Interviewer: The target is a BrnT family toxin from Actinomycetes: MYYDEGVGYRPIQWTERSEEHIARHGVTPEEVEEVVFSRPQWEALGRDDSTLVYGTTDAGRYLLVVLADSVAESEAWYVATARDMTQRERKLFVQKAR

The starting nanobody, numbered sequentially like the target, is: QVQLVESGGGSVQAGGSLRLSCAASGNTFSIYAMGWFRQAPGKEREGVAALRVRYGSTYYADSVKGRFTVSLDNAKNTVYLQMNSLKPEDTALYYCAASVEKISSSLLRPEDYDYWGQGTQVTVSA

Backbone model:
């Protein structure tokens, strides 16, 4: 599987800080990428113009990923946090995801 | 099984730019990640910039963030390192590396990479 630069695509730019932060929730960068760049997912607007992405990893794990615009790169995502969905969030995800 | 050939190194004055290229051949469908590493005399090899091939996510050392850009031309199986605003402390031998196995940690750890190029010298004078 190879990188695709299709229209509207925004790669994730990782930092040591963002990787360490999601590691506190037992989440790896690859899991975040699987959620953000695969279907089905449910996207919602978060606080302070953040983007919430609900989705599943290749292994079937249910995650919420919180994205912000990267300050260093105008066409990249910064991962503010990522964690397992709550039970309520999983119920909504099943109903809303595309 | 994977061969890597770097090019584009050279000498430049501080503030200048260079673009390094790394052409991959052989079993390129198995490549999981590609990265650029550097080693200055008397220092350990350090990660500079890398990308995970599947979705093109990138990772940068703090010392190069905002100045260097790693990119992939999938059609040519080539990874580039665009180096802008070069400083004398960027002087080093630059290596391209490829991993054919999943890396679940930072992409900037040399020990996680399976295949290496010969290196290309970058020299930045004051």
């Amino acid at each position: 599987m190879y990188y695709d630069e299709g229209v509207g695509y925004r790669p994730i730019q990782w930092t040591e800080r963002s990787e360490e932060h999601i590691a506190r929730h037992g989440v790896t960068p690859e899991e975040v990428e699987e959620v953000v760049f695969s279907r089905p997912q449910w996207e919602a607007l978060g606080r302070d113009d953040s983007t919430l992405v609900y989705g599943t990893t290749d292994a079937g794990r249910y995650l919420l990923v919180v994205l912000a615009d990267s300050v260093a790169e105008s066409e990249a995502w910064y991962v503010a946090t990522a964690r397992d969905m709550t039970q309520r969030e999983r119920k909504l995800f099943v109903q809303k995801a595309r | 099984q994977v061969q890597l050939v770097e090019s584009g190194g050279g000498s430049v004055q501080a503030g200048g730019s260079l673009r390094l290229s790394c052409a991959a051949s052989g079993n390129t469908f198995s490549i999981y990640a590609m990265g650029w590493f550097r080693q200055a005399p008397g220092k350990e090899r350090e990660g500079v910039a890398a990308l995970r091939v599947r979705y093109g996510s990138t990772y940068y050392a703090d010392s190069v963030k905002g100045r260097f850009t790693v990119s992939l031309d999938n059609a040519k199986n080539t990874v580039y390192l665009q180096m802008n605003s070069l400083k004398p402390e960027d002087t080093a031998l630059y290596y391209c590396a490829a991993s054919v196995e999943k890396i679940s940690s930072s992409l900037l750890r040399p020990e996680d990479y399976d295949y290496w190029g010969q290196g290309t010298q970058v020299t930045v004078s004051a």

Designer: Every structure and binding effect discussed here is predicted by computation, not measured.

Interviewer: What happens with R54→K, I103→P and S105→G in the binder?

Designer: R54 in CDR2 forms a salt bridge with target D58. In CDR3, I103 has no lasting contact and S105 grazes target E19. Computed binding goes down, with no reliable placement of the binder. Lysine keeps the charge, but proline and glycine may disturb CDR3's shape.

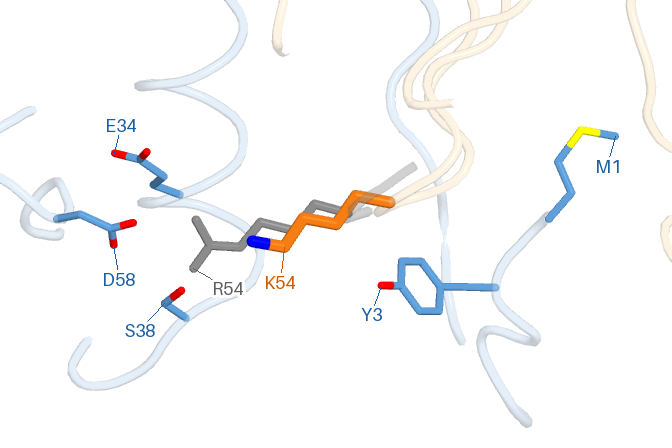
R54→K with target Y3, E34 and D58, showing the old side chain in gray, the new in orange and the target in blue. Throughout, dashed lines are the polar contacts of just the one model drawn; the discussion ignores those that don't recur across predictions.

Interviewer: And V53→W, G56→I and S57→I, all in CDR2?

Designer: V53 rests on target Y2, G56 skims target Y3, Y9 and P11, and S57 contacts target I12 and hydrogen-bonds to E33. The design is inferior by the score, and its position is uncertain. Isoleucine cannot replace serine's hydrogen bond, and the added bulk may crowd the loop.

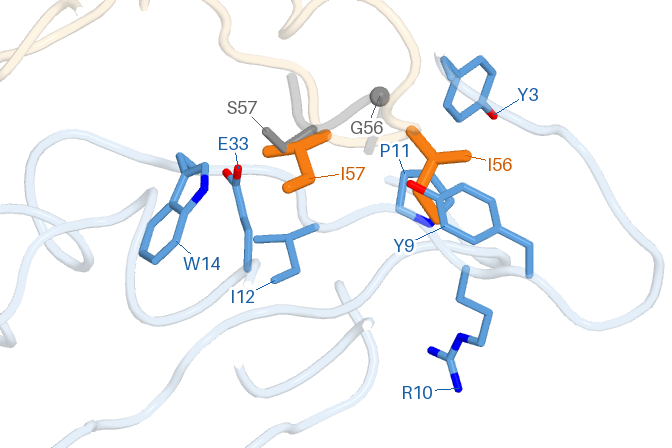
S57→I and G56→I overlaid on the earlier pose, near target Y9, I12 and E33.

Interviewer: How about F29→S, Y55→H and S57→F?

Designer: F29 in CDR1 makes no regular contact. Y55 lies against target E33 and F37 and hydrogen-bonds to S38 and, through backbone, Y9; S57 bonds to target E33. These changes are predicted to be harmful, leaving no dependable model. Losing both hydroxyls may contribute.

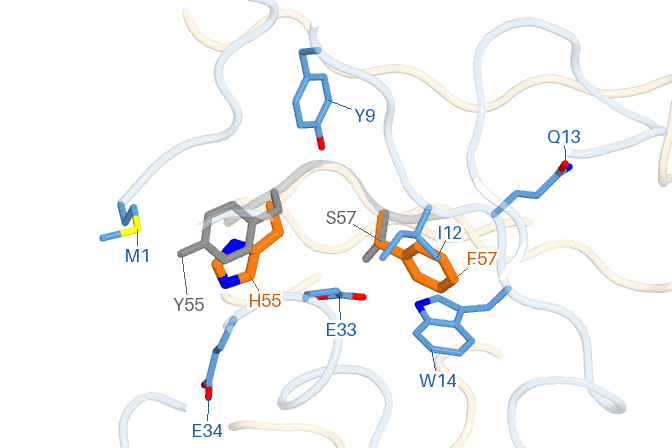
Y55→H and S57→F overlaid on the earlier pose, near target Y9, I12 and E33.

Interviewer: What of R54→Y, T58→D and Y59→I?

Designer: R54 pairs with target D58, T58 makes backbone hydrogen bonds with target I12 and W14, and Y59 leans on that tryptophan. The set is expected to hurt, and the complex is unresolved. A more negative CDR2 probably suits this acidic surface poorly.

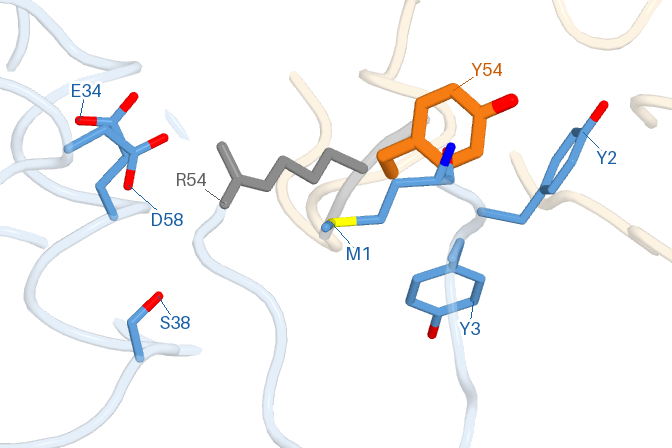
R54→Y overlaid on the earlier pose, near target Y3, E34 and D58.

Interviewer: Suppose we take V53→I, Y59→N and S106→K?

Designer: V53 touches target Y2, Y59 covers target W14, and S106 in CDR3 has a backbone hydrogen bond with target E19. Computed binding falls, with no trustworthy arrangement. Removing the ring beside the tryptophan is one possible cause.

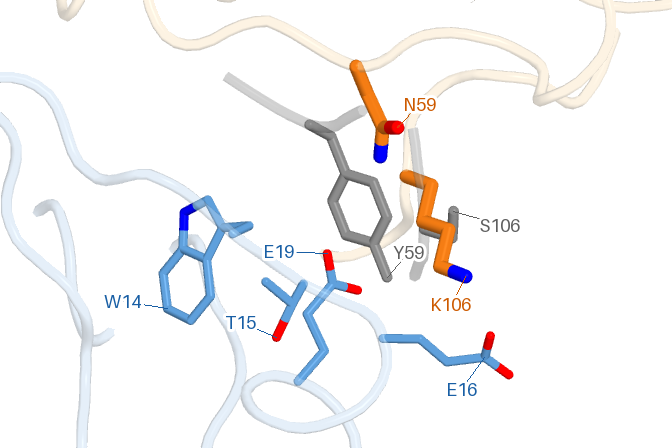
Y59→N and S106→K with target W14 and E19.

Interviewer: What does G56→L do alone?

Designer: The glycine only brushes target Y3, Y9 and P11. Leucine is predicted to be helpful, and this becomes the reference. It packs against target Y3, probably filling space that glycine leaves empty. Binder R54 gains a backbone bond with target D4, though binder R52, N74 and S106 each lose a contact.

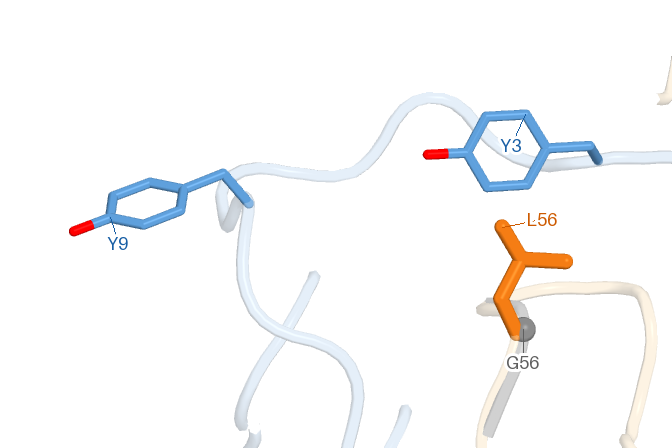
G56→L with target Y3 and Y9.

Interviewer: And adding M34→V and S105→R?

Designer: M34 in CDR1 now touches target M1, while S105 has no persistent partner. The pair is superior by the score and is carried forward. Valine keeps the M1 contact, arginine just reaches target E19, and binder S106 regains its backbone bond there. Positive charge near a glutamate may help, but neither change is isolated.

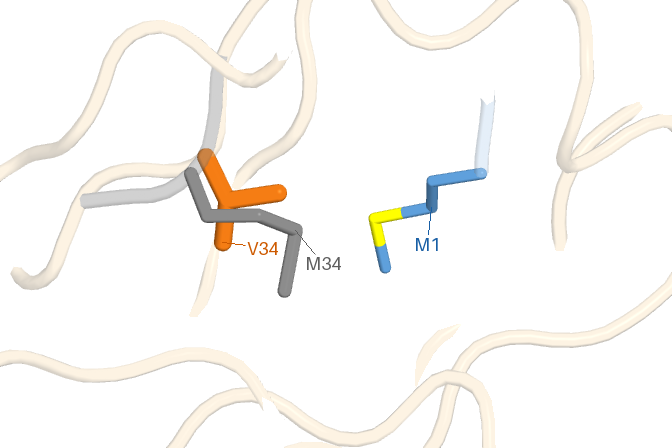
M34→V with target M1.

Interviewer: What about T28→N, V34→L and R54→Y?

Designer: T28 in CDR1 grazes target M1 and Y2, V34 contacts target M1, and R54 forms salt bridges with target D4 and D58. Computed binding goes down sharply, and the binder cannot be placed reliably. Tyrosine cannot make those bridges, which may be part of the cost.

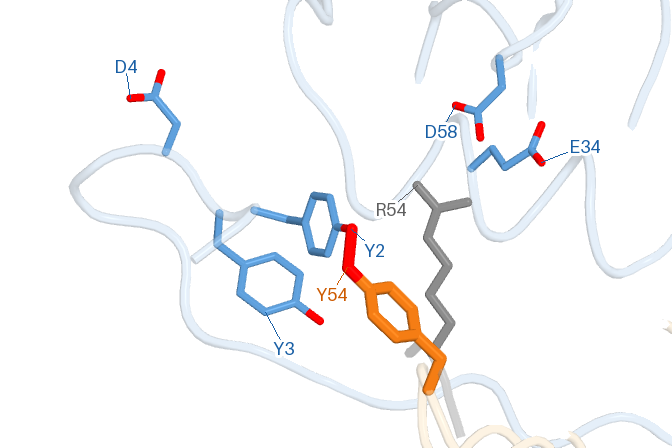
R54→Y with target D4, E34 and D58.

Interviewer: How does Y59→F fare?

Designer: Y59 sits against target W14 and E19. Removing its hydroxyl is expected to hurt. Phenylalanine keeps both contacts, and binder K65 gains one with target T15, so the contacts don't explain the decline.

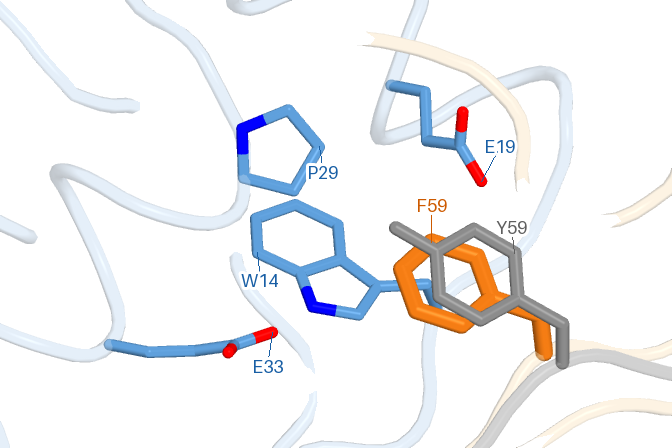
Y59→F with target W14, E19, P29 and E33.

Interviewer: And S57→I, T58→N and Y59→H?

Designer: These neighbours line target I12 and W14, with S57 also bonding to target E33 and Y59 touching E19. The design is far inferior by the score, with no credible docking. The lost serine bond and a disturbed backbone pairing could both matter.

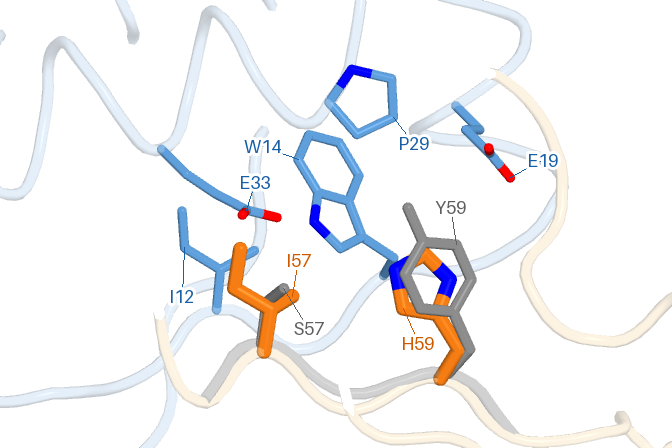
S57→I and Y59→H overlaid on the earlier pose, near target I12, W14 and E33.

Interviewer: What comes of F29→Y, Y32→H and Y55→L?

Designer: F29 now contacts target Y2, and Y32 in CDR1 hydrogen-bonds to target E30. Y55 touches target D4, E33 and F37 and bonds to S38. The combination is predicted to be very harmful, and no clear binding mode emerges. Leucine may lack the reach and flat face of Y55.

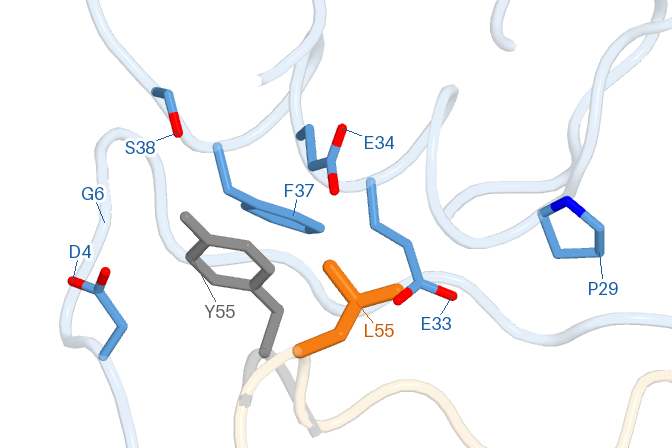
Y55→L overlaid on the earlier pose, near target E33, F37 and S38.

Interviewer: What about Y32→D, Y59→F and K102→N?

Designer: Y32 and CDR3's K102 both engage target E30, by a hydrogen bond and a salt bridge respectively. Y59 meets target W14 and E19. Computed binding goes up, making this the reference. D32 makes no lasting contact, N102 hydrogen-bonds to target E30, and F59 also reaches target P29. Binder Y55 and L56 gain contacts with target Y9, and binder Y60 pairs with the backbone of target W14, while some contacts with target M1, D4 and D58 go. Since Y59→F alone is predicted to hurt, the gain probably depends on the other changes, perhaps through a shifted fit.

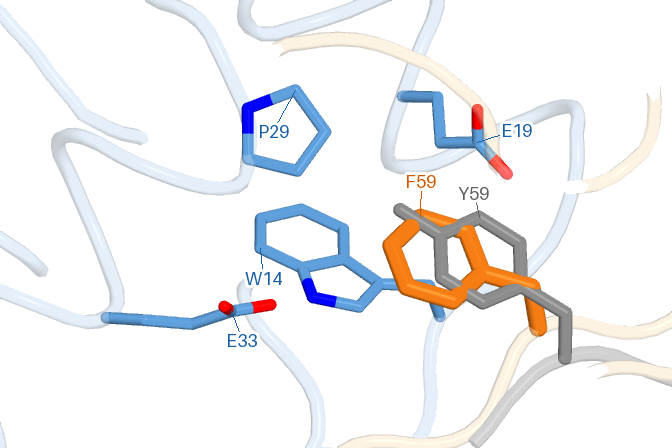
Y59→F with target W14, E19, P29 and E33.

Interviewer: And V34→A, Y55→R and L56→G?

Designer: V34 now just skims target M1, Y55 contacts target Y9, E33 and F37, and L56 rests on target Y3 and Y9. These are expected to hurt badly, and the binder's location is unclear. Stripping away hydrophobic packing probably matters, including the leucine that improves the prediction by itself.

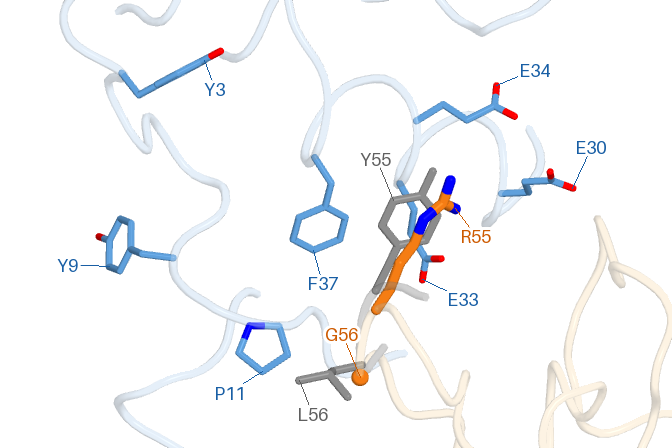
Y55→R and L56→G with target Y3, Y9, E33 and F37.

Interviewer: What does S106→R do?

Designer: S106 hydrogen-bonds to target E19. Computed binding drops steeply. Arginine finds no stable partner, and binder I31, L56 and D62 lose packing, although binder R54 recovers its bridge to target D58. A short hydroxyl side chain apparently fits here better than a long one, despite the attractive charge.

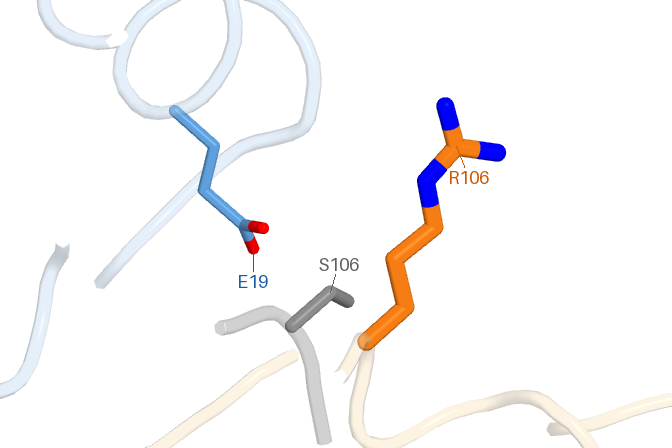
S106→R with target E19.

Interviewer: How about F59→Y with S104→A?

Designer: F59 touches target W14, E19 and P29. S104 in CDR3 lies against target E30 and bonds to its backbone. This design is much inferior by the score. Tyrosine gains a hydrogen bond to target E33 but leaves E19, alanine keeps only the backbone bond, and binder L56 loses target Y9. The lost packing may outweigh the new bond.

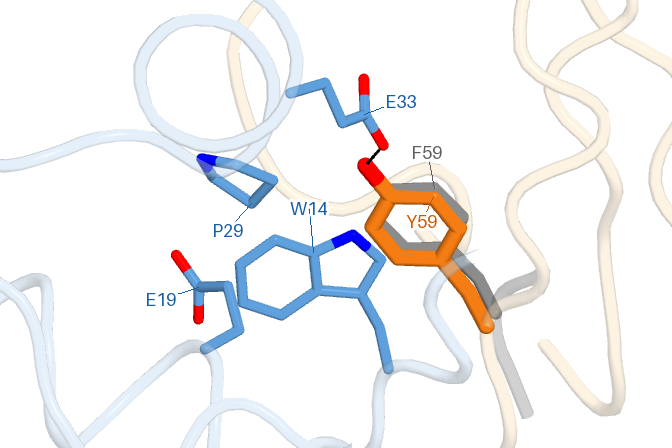
F59→Y with target W14, E19, P29 and E33.

Interviewer: And R52→Q, R105→S and S106→K?

Designer: R52 in CDR2 contacts target E30 and forms a salt bridge with E33. R105 rests on target T28, and S106 bonds to target E19. The changes are predicted to be harmful. Glutamine hardly reaches E33, S105 meets target P29, and K106 holds E19 through a backbone bond. New bonds elsewhere, including binder R54 to target E30, seemingly don't make up for the lost bridge.

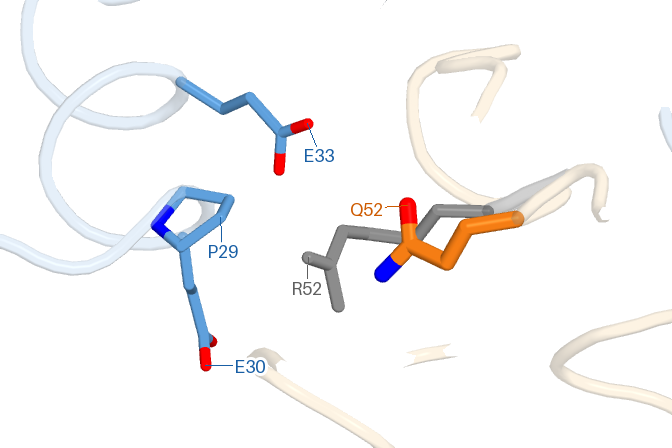
R52→Q with target P29, E30 and E33.

Interviewer: What of V53→W and S57→E?

Designer: V53 sits against target M1 and Y2, and S57 contacts target I12 and bonds to E33. Computed binding goes far down, without a convincing complex. Tryptophan may be too large, and the new glutamate would likely repel target E33.

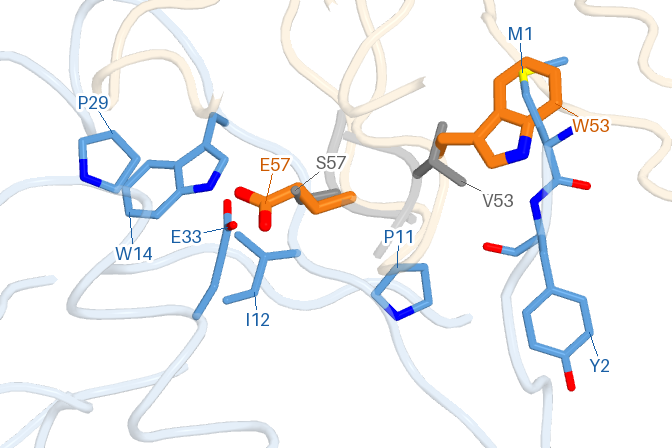
S57→E and V53→W overlaid on the earlier pose, near target M1, Y2, I12 and E33.

Interviewer: How does R52→K fare alone?

Designer: R52 lies across target E30 and E33, bridging to the latter. Lysine is expected to hurt. It holds neither glutamate, and binder L56, S57 and F59 each lose a packing contact. Charge alone seems insufficient; arginine's reach and broad hydrogen-bonding tip probably matter.

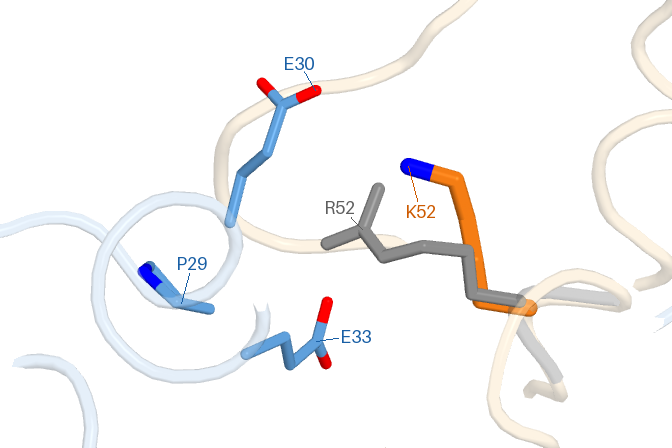
R52→K with target P29, E30 and E33.

Interviewer: And R54→I with T58→N?

Designer: R54 now only grazes target Y3 and D58, while T58 pairs with the backbone of target I12 and W14. The design is far inferior by the score, and its placement is unreliable. Threonine favors an extended backbone more than asparagine does, so the pairing may weaken, though either change could be responsible.

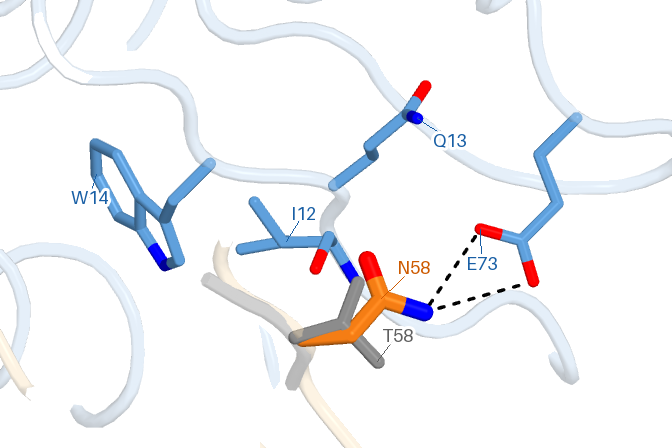
T58→N with target I12, Q13 and W14.

Interviewer: Which design comes out best overall?

Designer: The one carrying Y32→D, M34→V, G56→L, Y59→F, K102→N and S105→R. It is far superior to the start by the score, with moderate confidence in its predicted interface.

Its sequence is: QVQLVESGGGSVQAGGSLRLSCAASGNTFSIDAVGWFRQAPGKEREGVAALRVRYLSTFYADSVKGRFTVSLDNAKNTVYLQMNSLKPEDTALYYCAASVENISRSLLRPEDYDYWGQGTQVTVSA

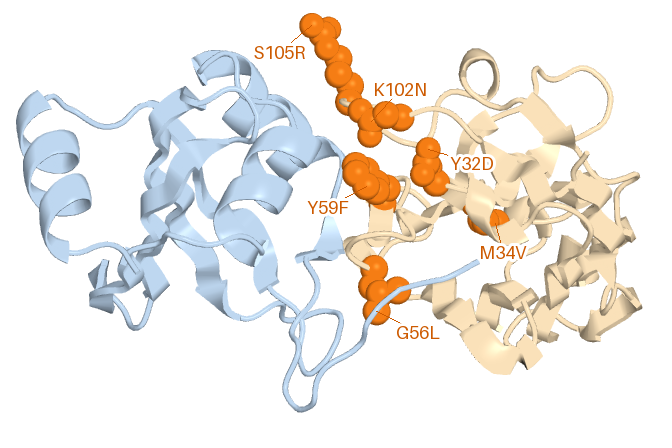
The final complex, with the target pale blue, the binder pale orange and the changed side chains as orange spheres.

Interviewer: What does this target want from a binder?

Designer: The predictions favor an interface centred on CDR2. Binder T58 and Y60 pair with the backbone of the target's I12 to W14 strand, while binder R52 and a small, polar S57 hold E33 on the target's helix. Hydrophobic and aromatic side chains supply packing: binder V53 on target M1 and Y2, L56 on target Y3 and Y9, Y55 on target F37, and F59 on target W14. Phenylalanine is favored there only alongside the changes at 32 and 102. In CDR3, short polar residues suit the glutamates, with binder N102 and S104 at target E30 and S106 at target E19.

Single changes support arginine at binder position 52, leucine at 56 and serine at 106 most directly. Grouped changes argue more tentatively against bulk at 53, bulk or negative charge at 57, and replacing R54, Y55 or T58. Above all, the predictions warn against assuming that any positive side chain will suit this acidic surface: it also has to fit its partner.